Trials on a minibinder for a bacterial prolyl oligopeptidase family protein

Target, a prolyl oligopeptidase family protein (possibly a single domain of it): MGGSSVLTLIVRHPYLFDGAFSMNGTANHLEYENYQDYIQKGFGGAKAEIPLEYKNRSAEYWPERIIMPLSLTGGGQDTAVPPQSIARLAHVLEKMKRKVLYIFREEVGHGTLYDDARTGLEFALGLEPKKENDPKNQP

Starting minibinder: MSKKDKNKEARVLIFKDSNGEGSVAFLRKNVSKEDLEEILDELMSFGFSKEEIKKAFEKIKKEEDDEDSYLKSLKLISKIVDIFFKFLKKKK

Backbone model:
């Protein structure tokens, strides 16, 4: 839930965030079929009743609103939150030349490797290798 | 933008659970009280309680002196990673 909610936060409130890192979230709530009893209580109804509420929370439909550095992790063995929607979102963001990093691990389930979490967080904070390593930012 | 990172606290939403799930959103310094209410409402639509959202919201102070922004970012990342991996049950 944390990975999906962060994706919804940044597309619906893009000007409030300087960066985001999403572990194993879905970018498409119209496609996602797990935990529907909990989701429909929170979104205010079932998918068939209020499809716009699901679409409006699905980051895949609003890539232009992702204006901050975004890193994502996805696992190839993840059956709790399938990685296909975030893979599609990352591909679109790359085509749009946005600051996006997608780390996919075919052999990983619903989780994120330690080194990948560190790399994703570095990216979300806007760190680039060898460009942010000196104290040239003076007043 | 270049001057706003000197004396600020980093405000961070950190989501974590016992299954190793975690996500981070870095808030802009000028997020208003009304904006925070919008964030709260959005998170509650995902089923988070107010208590869970309060725990997810962290103020991470600069513990280091006024080191450059790169070193500050690495130390912030280390604190966040330590938070996440205290609860991991999955292998690295």
């Amino acid at each position: 839930m944390g990975g999906s909610s962060v994706l919804t936060l940044i597309v619906r409130h893009p000007y409030l965030f300087d960066g985001a890192f999403s572990m194993n979230g879905t970018a498409n709530h119209l496609e996602y079929e797990n935990y529907q009893d909990y989701i429909q209580k929170g979104f205010g109804g079932a998918k068939a009743e209020i499809p716009l509420e699901y679409k409006n929370r699905s980051a895949e439909y609003w890539p232009e609103r992702i204006i901050m550095p975004l890193s994502l992790t996805g696992g190839g063995q993840d059956t709790a939150v399938p990685p296909q929607s975030i893979a599609r979102l990352a591909h679109v963001l790359e085509k749009m030349k946005r600051k996006v990093l997608y780390i996919f691990r075919e052999e990983v389930g619903h989780g994120t490797l330690y080194d990948d979490a560190r790399t994703g967080l570095e990216f979300a904070l806007g760190l680039e290798p060898k460009k942010e390593n000196d104290p040239k930012n003076q007043p | 933008m270049s001057k706003k990172d000197k004396n600020k606290e980093a405000r961070v939403l950190i989501f974590k659970d016992s299954n190793g799930e975690g996500s981070v959103a870095f808030l802009r310094k000028n997020v208003s009280k009304e904006d925070l209410e919008e964030i709260l409402d959005e998170l509650m639509s995902f089923g988070f309680s107010k208590e869970e959202i309060k725990k997810a919201f962290e103020k991470i102070k600069k513990e280091e002196d006024d080191e450059d922004s790169y070193l500050k970012s690495l130390k912030l990342i280390s604190k966040i990673v330590d938070i996440f991996f205290k609860f991991l049950k999955k292998k690295k």

Every structure and every effect on binding described here comes from computation, not from experiment.

1. Should I expect G22A/F46M to boost binding? No, the prediction is essentially unchanged, and the starting design remains the current lead. In the binder's second strand, Ala22 loses the backbone hydrogen bond that glycine makes with target Met23. In its first helix, the flexible Met46 keeps Phe46's contacts with target Ser5 and Thr8 and reaches Leu9, but gives up Ser4, His29 and Phe43. The changes may each be neutral or may offset one another.

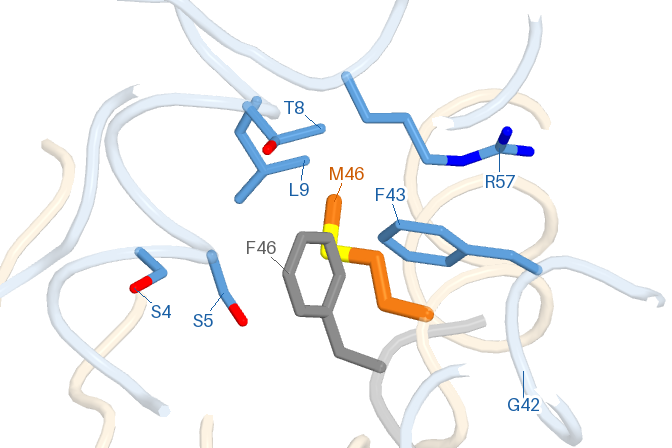
Close-up of F46M near target Ser5, Thr8, Leu9 and Phe43, with the old side chain gray, the new one orange and target residues blue. Dashes in these pictures mark polar contacts in a single prediction; the discussion ignores those that don't recur across predictions.

2. What is the predicted verdict on Y70N/S73A/F85V: tighter, looser or the same? About the same, so none is kept. All lie in the binder's third helix. Asn70 only grazes target Leu127, which tyrosine rests against, while Ala73 preserves serine's contact there. Val85 retains target Tyr114 but loses Leu113 and Ala117. Binder Leu88 now reaches that alanine, which may compensate for the missing ring.

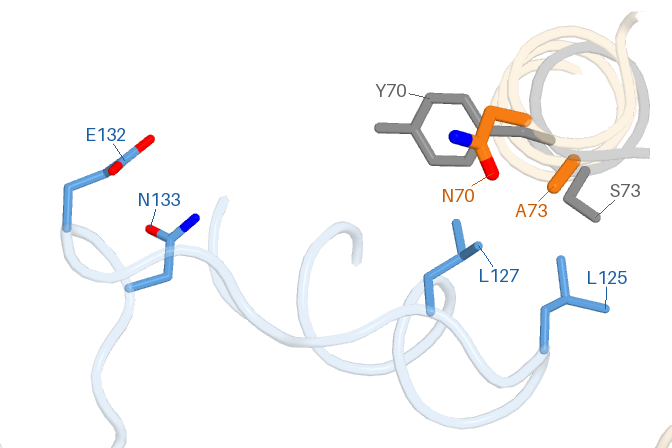
Close-up of Y70N/S73A with target Leu125, Leu127, Glu132 and Asn133.

3. Would R28D/F46M/K91P be considered affinity-maturing? Yes, predicted affinity improves, and this design becomes the current lead. In the loop after the binder's second strand, Asp28 keeps the backbone hydrogen bond to target Leu16, but replaces arginine's salt bridge to target Asp18 with a close approach of like charges. Met46 again lies against target Ser5, Thr8 and Leu9. Binder position 91 stays clear of the target as either lysine or proline. The contacts do not explain the gain, and no single change can take the credit.

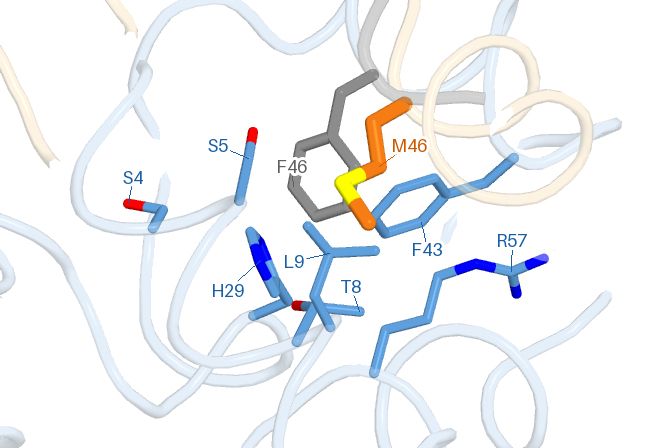
Close-up of F46M with target Ser4, Ser5, Thr8, Leu9, His29 and Phe43.

4. Should I expect F26N/S45Y to strengthen binding? No, expect a steep decline: the model cannot place this binder reliably. In the current lead, Phe26 of the second strand hydrogen-bonds through its backbone to target Asp18 and Gly19 and lays its ring against Ala124 and Leu125. Small, polar asparagine probably covers that hydrophobic patch poorly. Tyrosine also replaces Ser45 of the first helix, which hydrogen-bonds to target Arg57, so either change could be responsible.

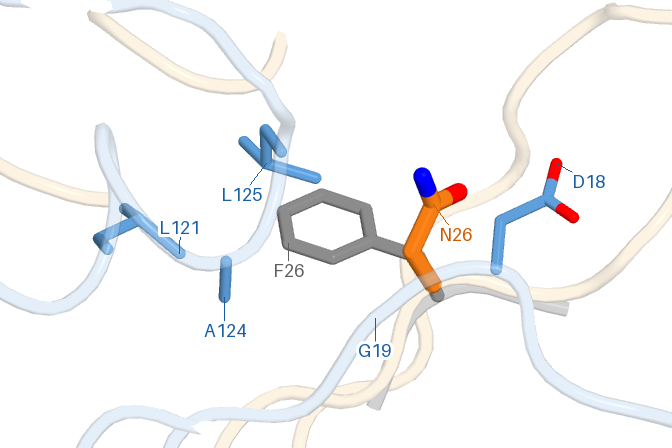
Close-up of F26N with target Asp18, Gly19, Leu121, Ala124 and Leu125.

5. Does E38K/Y70N come out tighter, looser or the same in the model? About the same, and the current lead stays. Glu38, in the binder's first helix, only brushes target His13 and Leu16, and lysine still brushes His13, so the charge reversal seems to disturb little. Asn70 takes over tyrosine's contact with target Leu127. Together with trial 2, this suggests that position 70 does not need an aromatic ring.

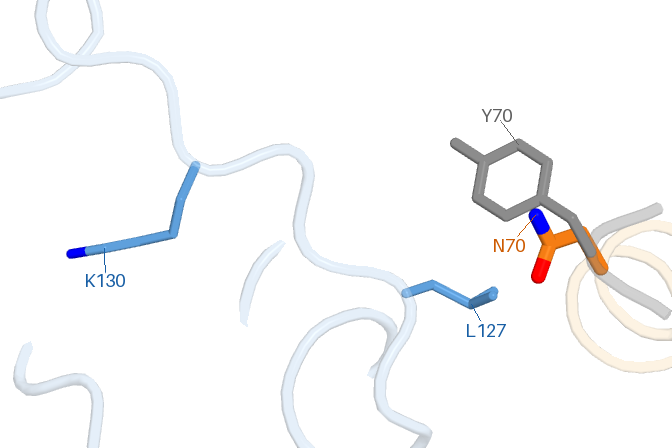
Close-up of Y70N with target Leu127 and Lys130.

6. Is D28K/I77V/K92Q predicted to mature affinity? No, it stays roughly flat, and the changes are dropped. Binder Lys28 restores the salt bridge to target Asp18 and touches Tyr15 and Phe17, yet the design gains nothing overall. In the third helix, Val77 keeps isoleucine's contacts with target Leu121 and Glu122 and trades Leu125 for Arg118, so a smaller hydrophobic residue appears acceptable. The binder's last residue, at 92, has no lasting target contact in either form.

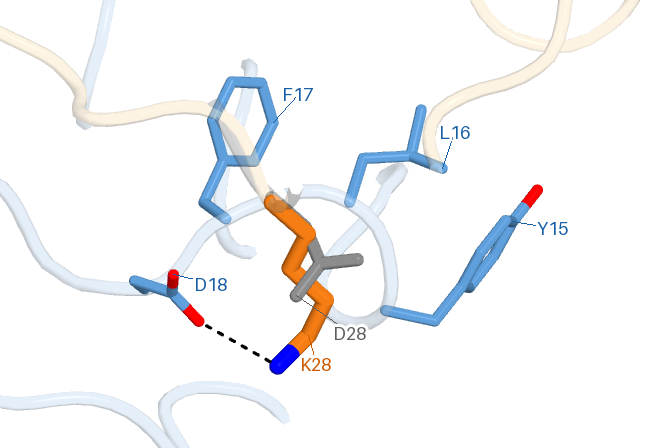
Close-up of D28K with target Tyr15, Leu16, Phe17 and Asp18.

7. Should I expect a boost in binding from F26P/M44R/I77P? No, a large drop is predicted. Binder Pro26, which lacks a backbone NH, loses the hydrogen bond to target Gly19 as well as the ring's contact with Ala124. Pro77 gives up target Leu121, Glu122 and Leu125 and may distort the third helix. In the first helix, Met44 only skims target Gly42, and arginine finds no partner. The prolines are the likelier culprits.

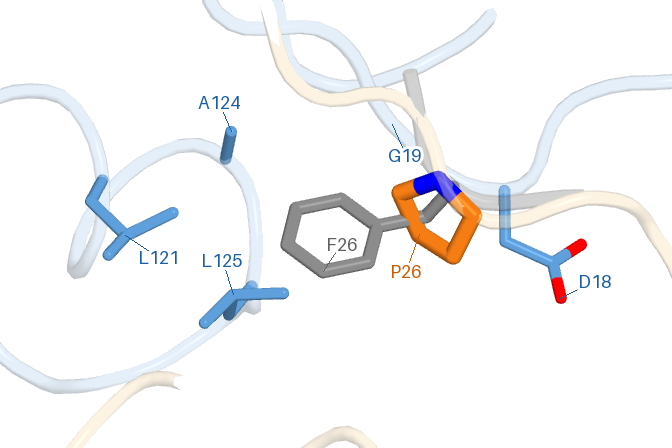
Close-up of F26P with target Asp18, Gly19, Ala124 and Leu125.

8. What is the computed verdict on L13K/L76Y/L88E: tighter, looser or the same? Much looser, with no trustworthy model of the complex. In the current lead, Leu13 of the first strand touches target Phe17, and Leu76 of the third helix touches target Leu125. Lysine brings charge to a nonpolar contact, and tyrosine may not fit leucine's space. Binder Leu88 sits in a loop without a persistent target contact, so the part played by glutamate is unclear.

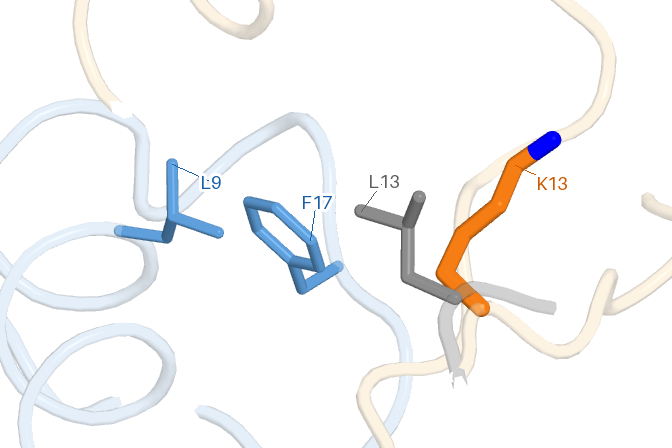
Close-up of L13K with target Leu9 and Phe17.

9. Would L27F/F48I/F85K count as affinity-maturing? No, it erodes predicted affinity. In the binder's second strand, Phe27 meets target Phe17 just as leucine does. In the loop after the first helix, Ile48 nearly loses phenylalanine's contact with target Ser5, while Lys85 leaves target Tyr114 altogether. Since valine is tolerated at 85 in trial 2, that site may favor nonpolar character more than size, though its effect is not isolated here.

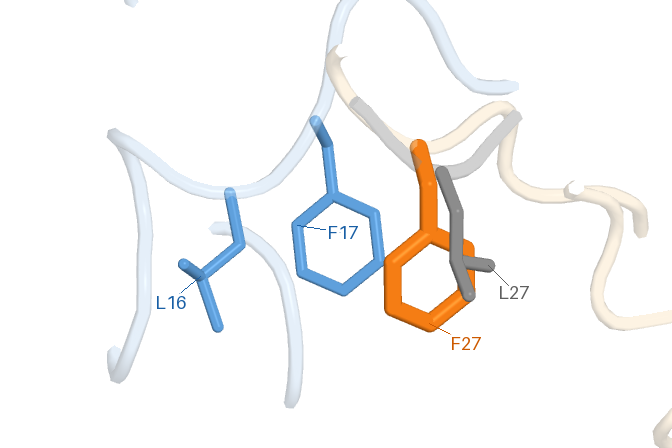
Close-up of L27F with target Leu16 and Phe17.

10. Should I expect F26K/F48I/I77D to improve binding? No, expect a decline. Binder Lys26 preserves the backbone hydrogen bonds to target Asp18 and Gly19 and still reaches Leu125, but loses Ala124. Ile48 again only grazes target Ser5. Asp77 loses all of isoleucine's contacts, plausibly because a short acid suits neither the target's leucines nor its Glu122. Binder Tyr70, Ser73 and Ile80 also lose contacts, suggesting a loosened third helix.

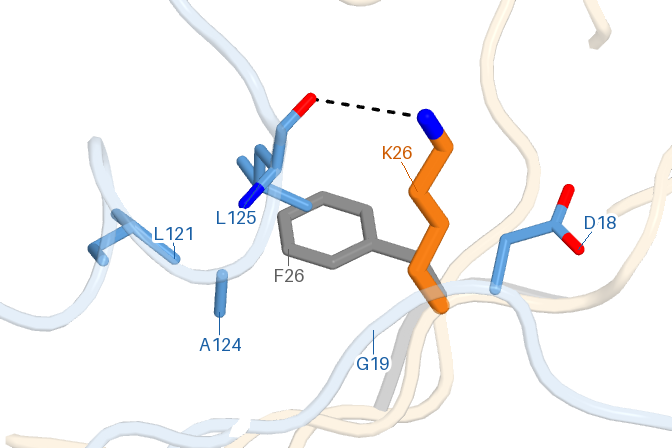
Close-up of F26K with target Asp18, Gly19, Ala124 and Leu125.

11. Is G22D/D35V/I77Q predicted to be tighter, looser or the same? Far looser, and no dependable binding position emerges. Binder Gly22 lies beside target Met23, where alanine is tolerated but a larger, charged aspartate may not be. Valine replaces Asp35, a first-helix contact with target Leu16. Gln77 puts a polar amide where isoleucine meets target Leu121 and Leu125. Any of these could contribute.

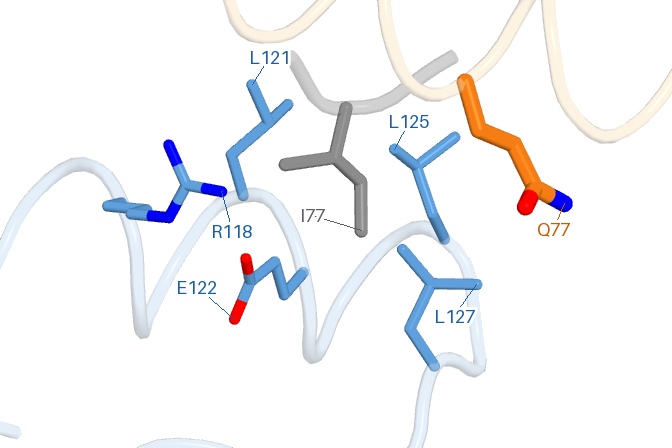
Close-up of I77Q with target Arg118, Leu121, Glu122 and Leu125.

12. Would S23N/S45F/G47W be expected to mature affinity? No, predicted affinity falls sharply, and the modelled complex is unreliable. Each change adds bulk. In the current lead, Ser23 of the second strand hydrogen-bonds to the backbone of target Gly3 and Met23, close quarters that asparagine may crowd. Phe45 has no hydroxyl for target Arg57, and tryptophan replaces a loop glycine that skims target Tyr38 and Gly42. Crowding is plausible, but its source cannot be pinned down.

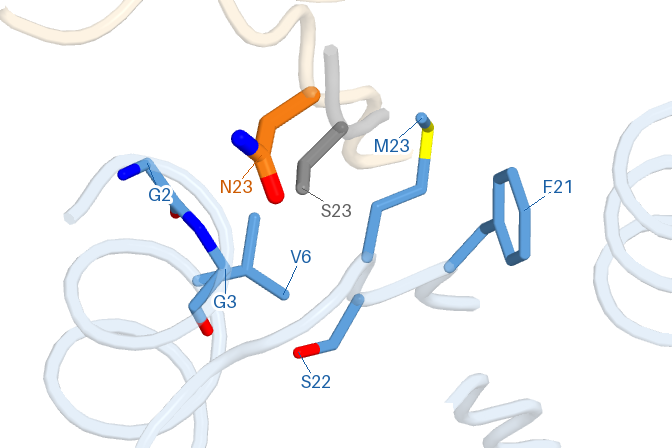
Close-up of S23N with target Gly2, Gly3, Val6 and Met23.

13. Should I expect L13A/L76V to boost binding? No, expect a large decline, with no credible placement on the target. Both changes shorten binder leucines, the one at 13 touching target Phe17 and the one at 76 touching target Leu125. The replacements are still nonpolar, so this trial and trial 8 suggest that leucine's size and shape matter at one or both sites, perhaps for the binder's own fold too.

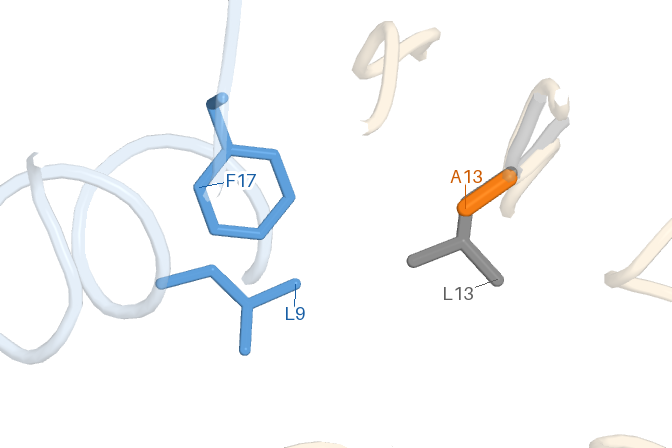
Close-up of L13A with target Leu9 and Phe17.

14. What is the predicted verdict on S23G/V81L: tighter, looser or the same? Tighter, and both changes join the current lead. Binder Gly23 gives up serine's hydrogen bonds and only brushes the target, but binder Asp17 and Glu21 gain hydrogen bonds to the backbone of target Met1, and the backbone of binder Asn19 gains one to target His110. In the third helix, Leu81 keeps valine's contacts with target Tyr114 and Arg118 and extends to Ala117 and Leu121. Glycine may let the strand settle while leucine fills more hydrophobic space, though neither is tested alone.

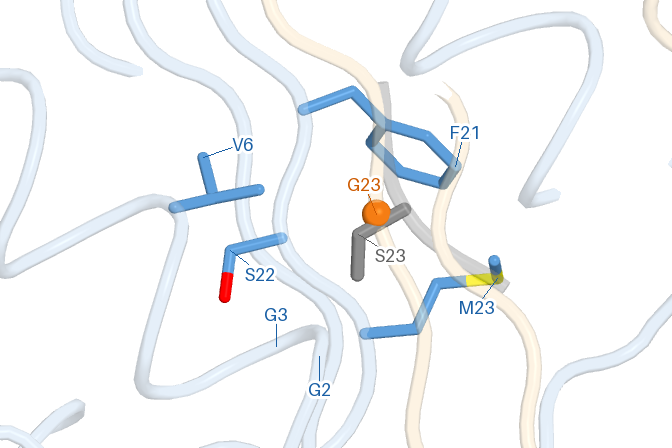
Close-up of S23G with target Gly2, Gly3, Val6, Phe21, Ser22 and Met23.

15. Would L27I/D28R be considered affinity-maturing? No, predicted affinity slips. Binder Ile27 still touches target Phe17. Arg28 keeps the backbone bond to target Leu16 and adds a hydrogen bond to the backbone of Tyr15, but forms no salt bridge with Asp18. Nearby, binder Val24, Phe26 and Val31 lose contact with target Phe21, Leu121 and Leu16, respectively. A small shift of the strand may be the cause, and either change could produce it.

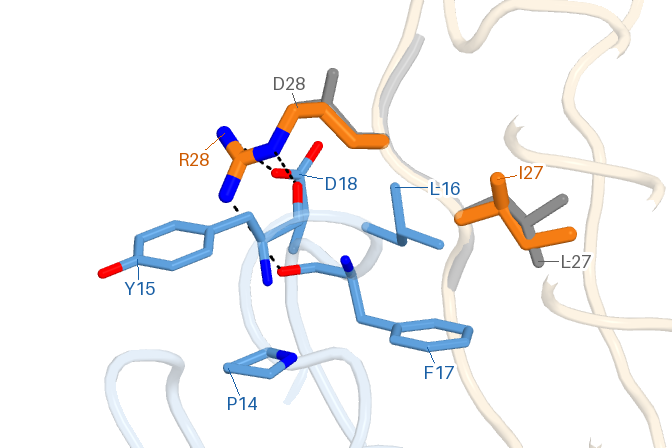
Close-up of D28R/L27I with target Tyr15, Leu16, Phe17 and Asp18.

16. Should I expect E38R/E42R to strengthen binding? No, a steep decline is predicted, and the binder shifts on the target. In the current lead, both first-helix glutamates hydrogen-bond to target His13, and Glu42 forms salt bridges with target Arg12 and Arg57. Neither new arginine holds a contact. Because lysine at 38 is tolerated in trial 5, repulsion between binder Arg42 and the target's arginines is the likelier cause.

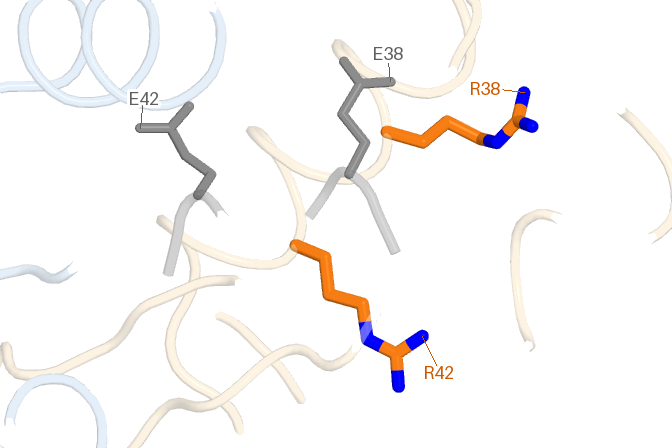
Close-up of E42R/E38R, with the earlier binder superimposed on the new pose and no target residues drawn.

17. Does I77K/F87R come out tighter, looser or the same in the model? Looser, so the current lead stands. Binder Lys77 forms a salt bridge with target Glu122 and touches Leu125 and Leu127, but loses Leu121. Farther along the third helix, Arg87 abandons phenylalanine's contact with target Met23, and Leu81 loses target Tyr114 and Ala117. The new charge pair apparently does not repay the lost hydrophobic contacts.

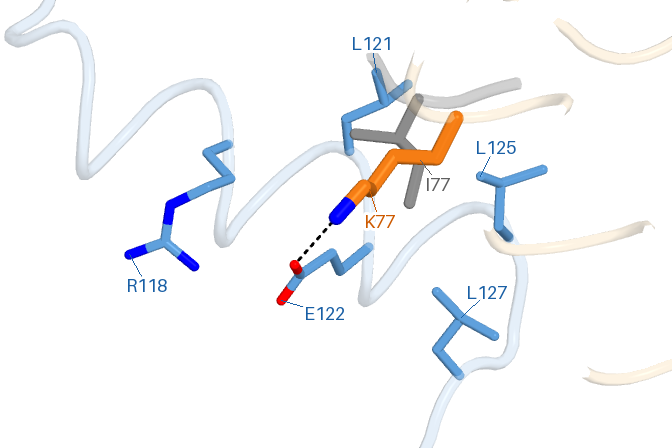
Close-up of I77K with target Leu121, Glu122, Leu125 and Leu127.

The best design is the one from trial 14. It carries S23G/R28D/F46M/V81L/K91P, has a confidently modelled interface and is predicted to bind far better than the starting design.

Final minibinder: MSKKDKNKEARVLIFKDSNGEGGVAFLDKNVSKEDLEEILDELMSMGFSKEEIKKAFEKIKKEEDDEDSYLKSLKLISKILDIFFKFLKKPK

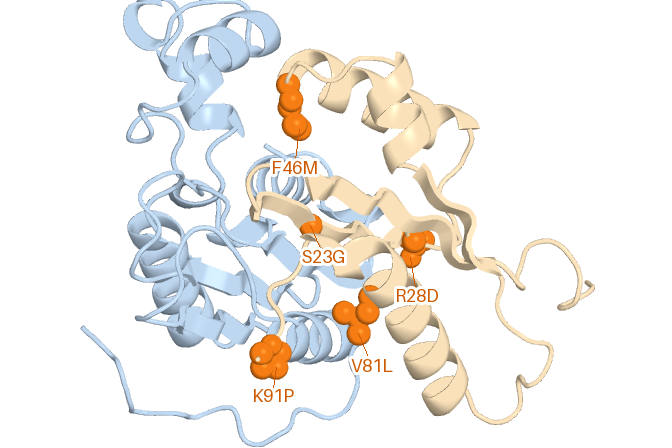
The whole final complex, with the target pale blue, the binder pale orange and the side chains that differ from the start as orange spheres.

For this target, the predictions favor a binder strand paired backbone to backbone with the target's strand from Asp18 to Met23, flanked by hydrophobic side chains. Along that binder strand, they favor small residues at 22 and 23 and phenylalanine at 26, covering target Leu121, Ala124 and Leu125. Binder position 28 keeps its backbone bond to target Leu16 with either charge, and a salt bridge there brings no evident advantage.

On one flank, the models favor binder Leu13 against target Phe17, Glu42 facing target Arg12 and Arg57, a small serine at 45, and Met46 and Phe48 near target Ser5. On the other, they favor Leu76, isoleucine or valine at 77, Leu81 and Phe87, covering the target's helix from Tyr114 to Leu125 and its Met23. Binder positions 70 and 73 appear forgiving.

The predictions argue against proline or polar residues at binder positions 26 and 77, positive charge at 42, 85 or 87, added bulk around 23, 45 and 47, and replacing the leucines at 13 and 76 together. Every trial combines changes, so these preferences are inferences, best supported where several trials agree, as at 26 and 77.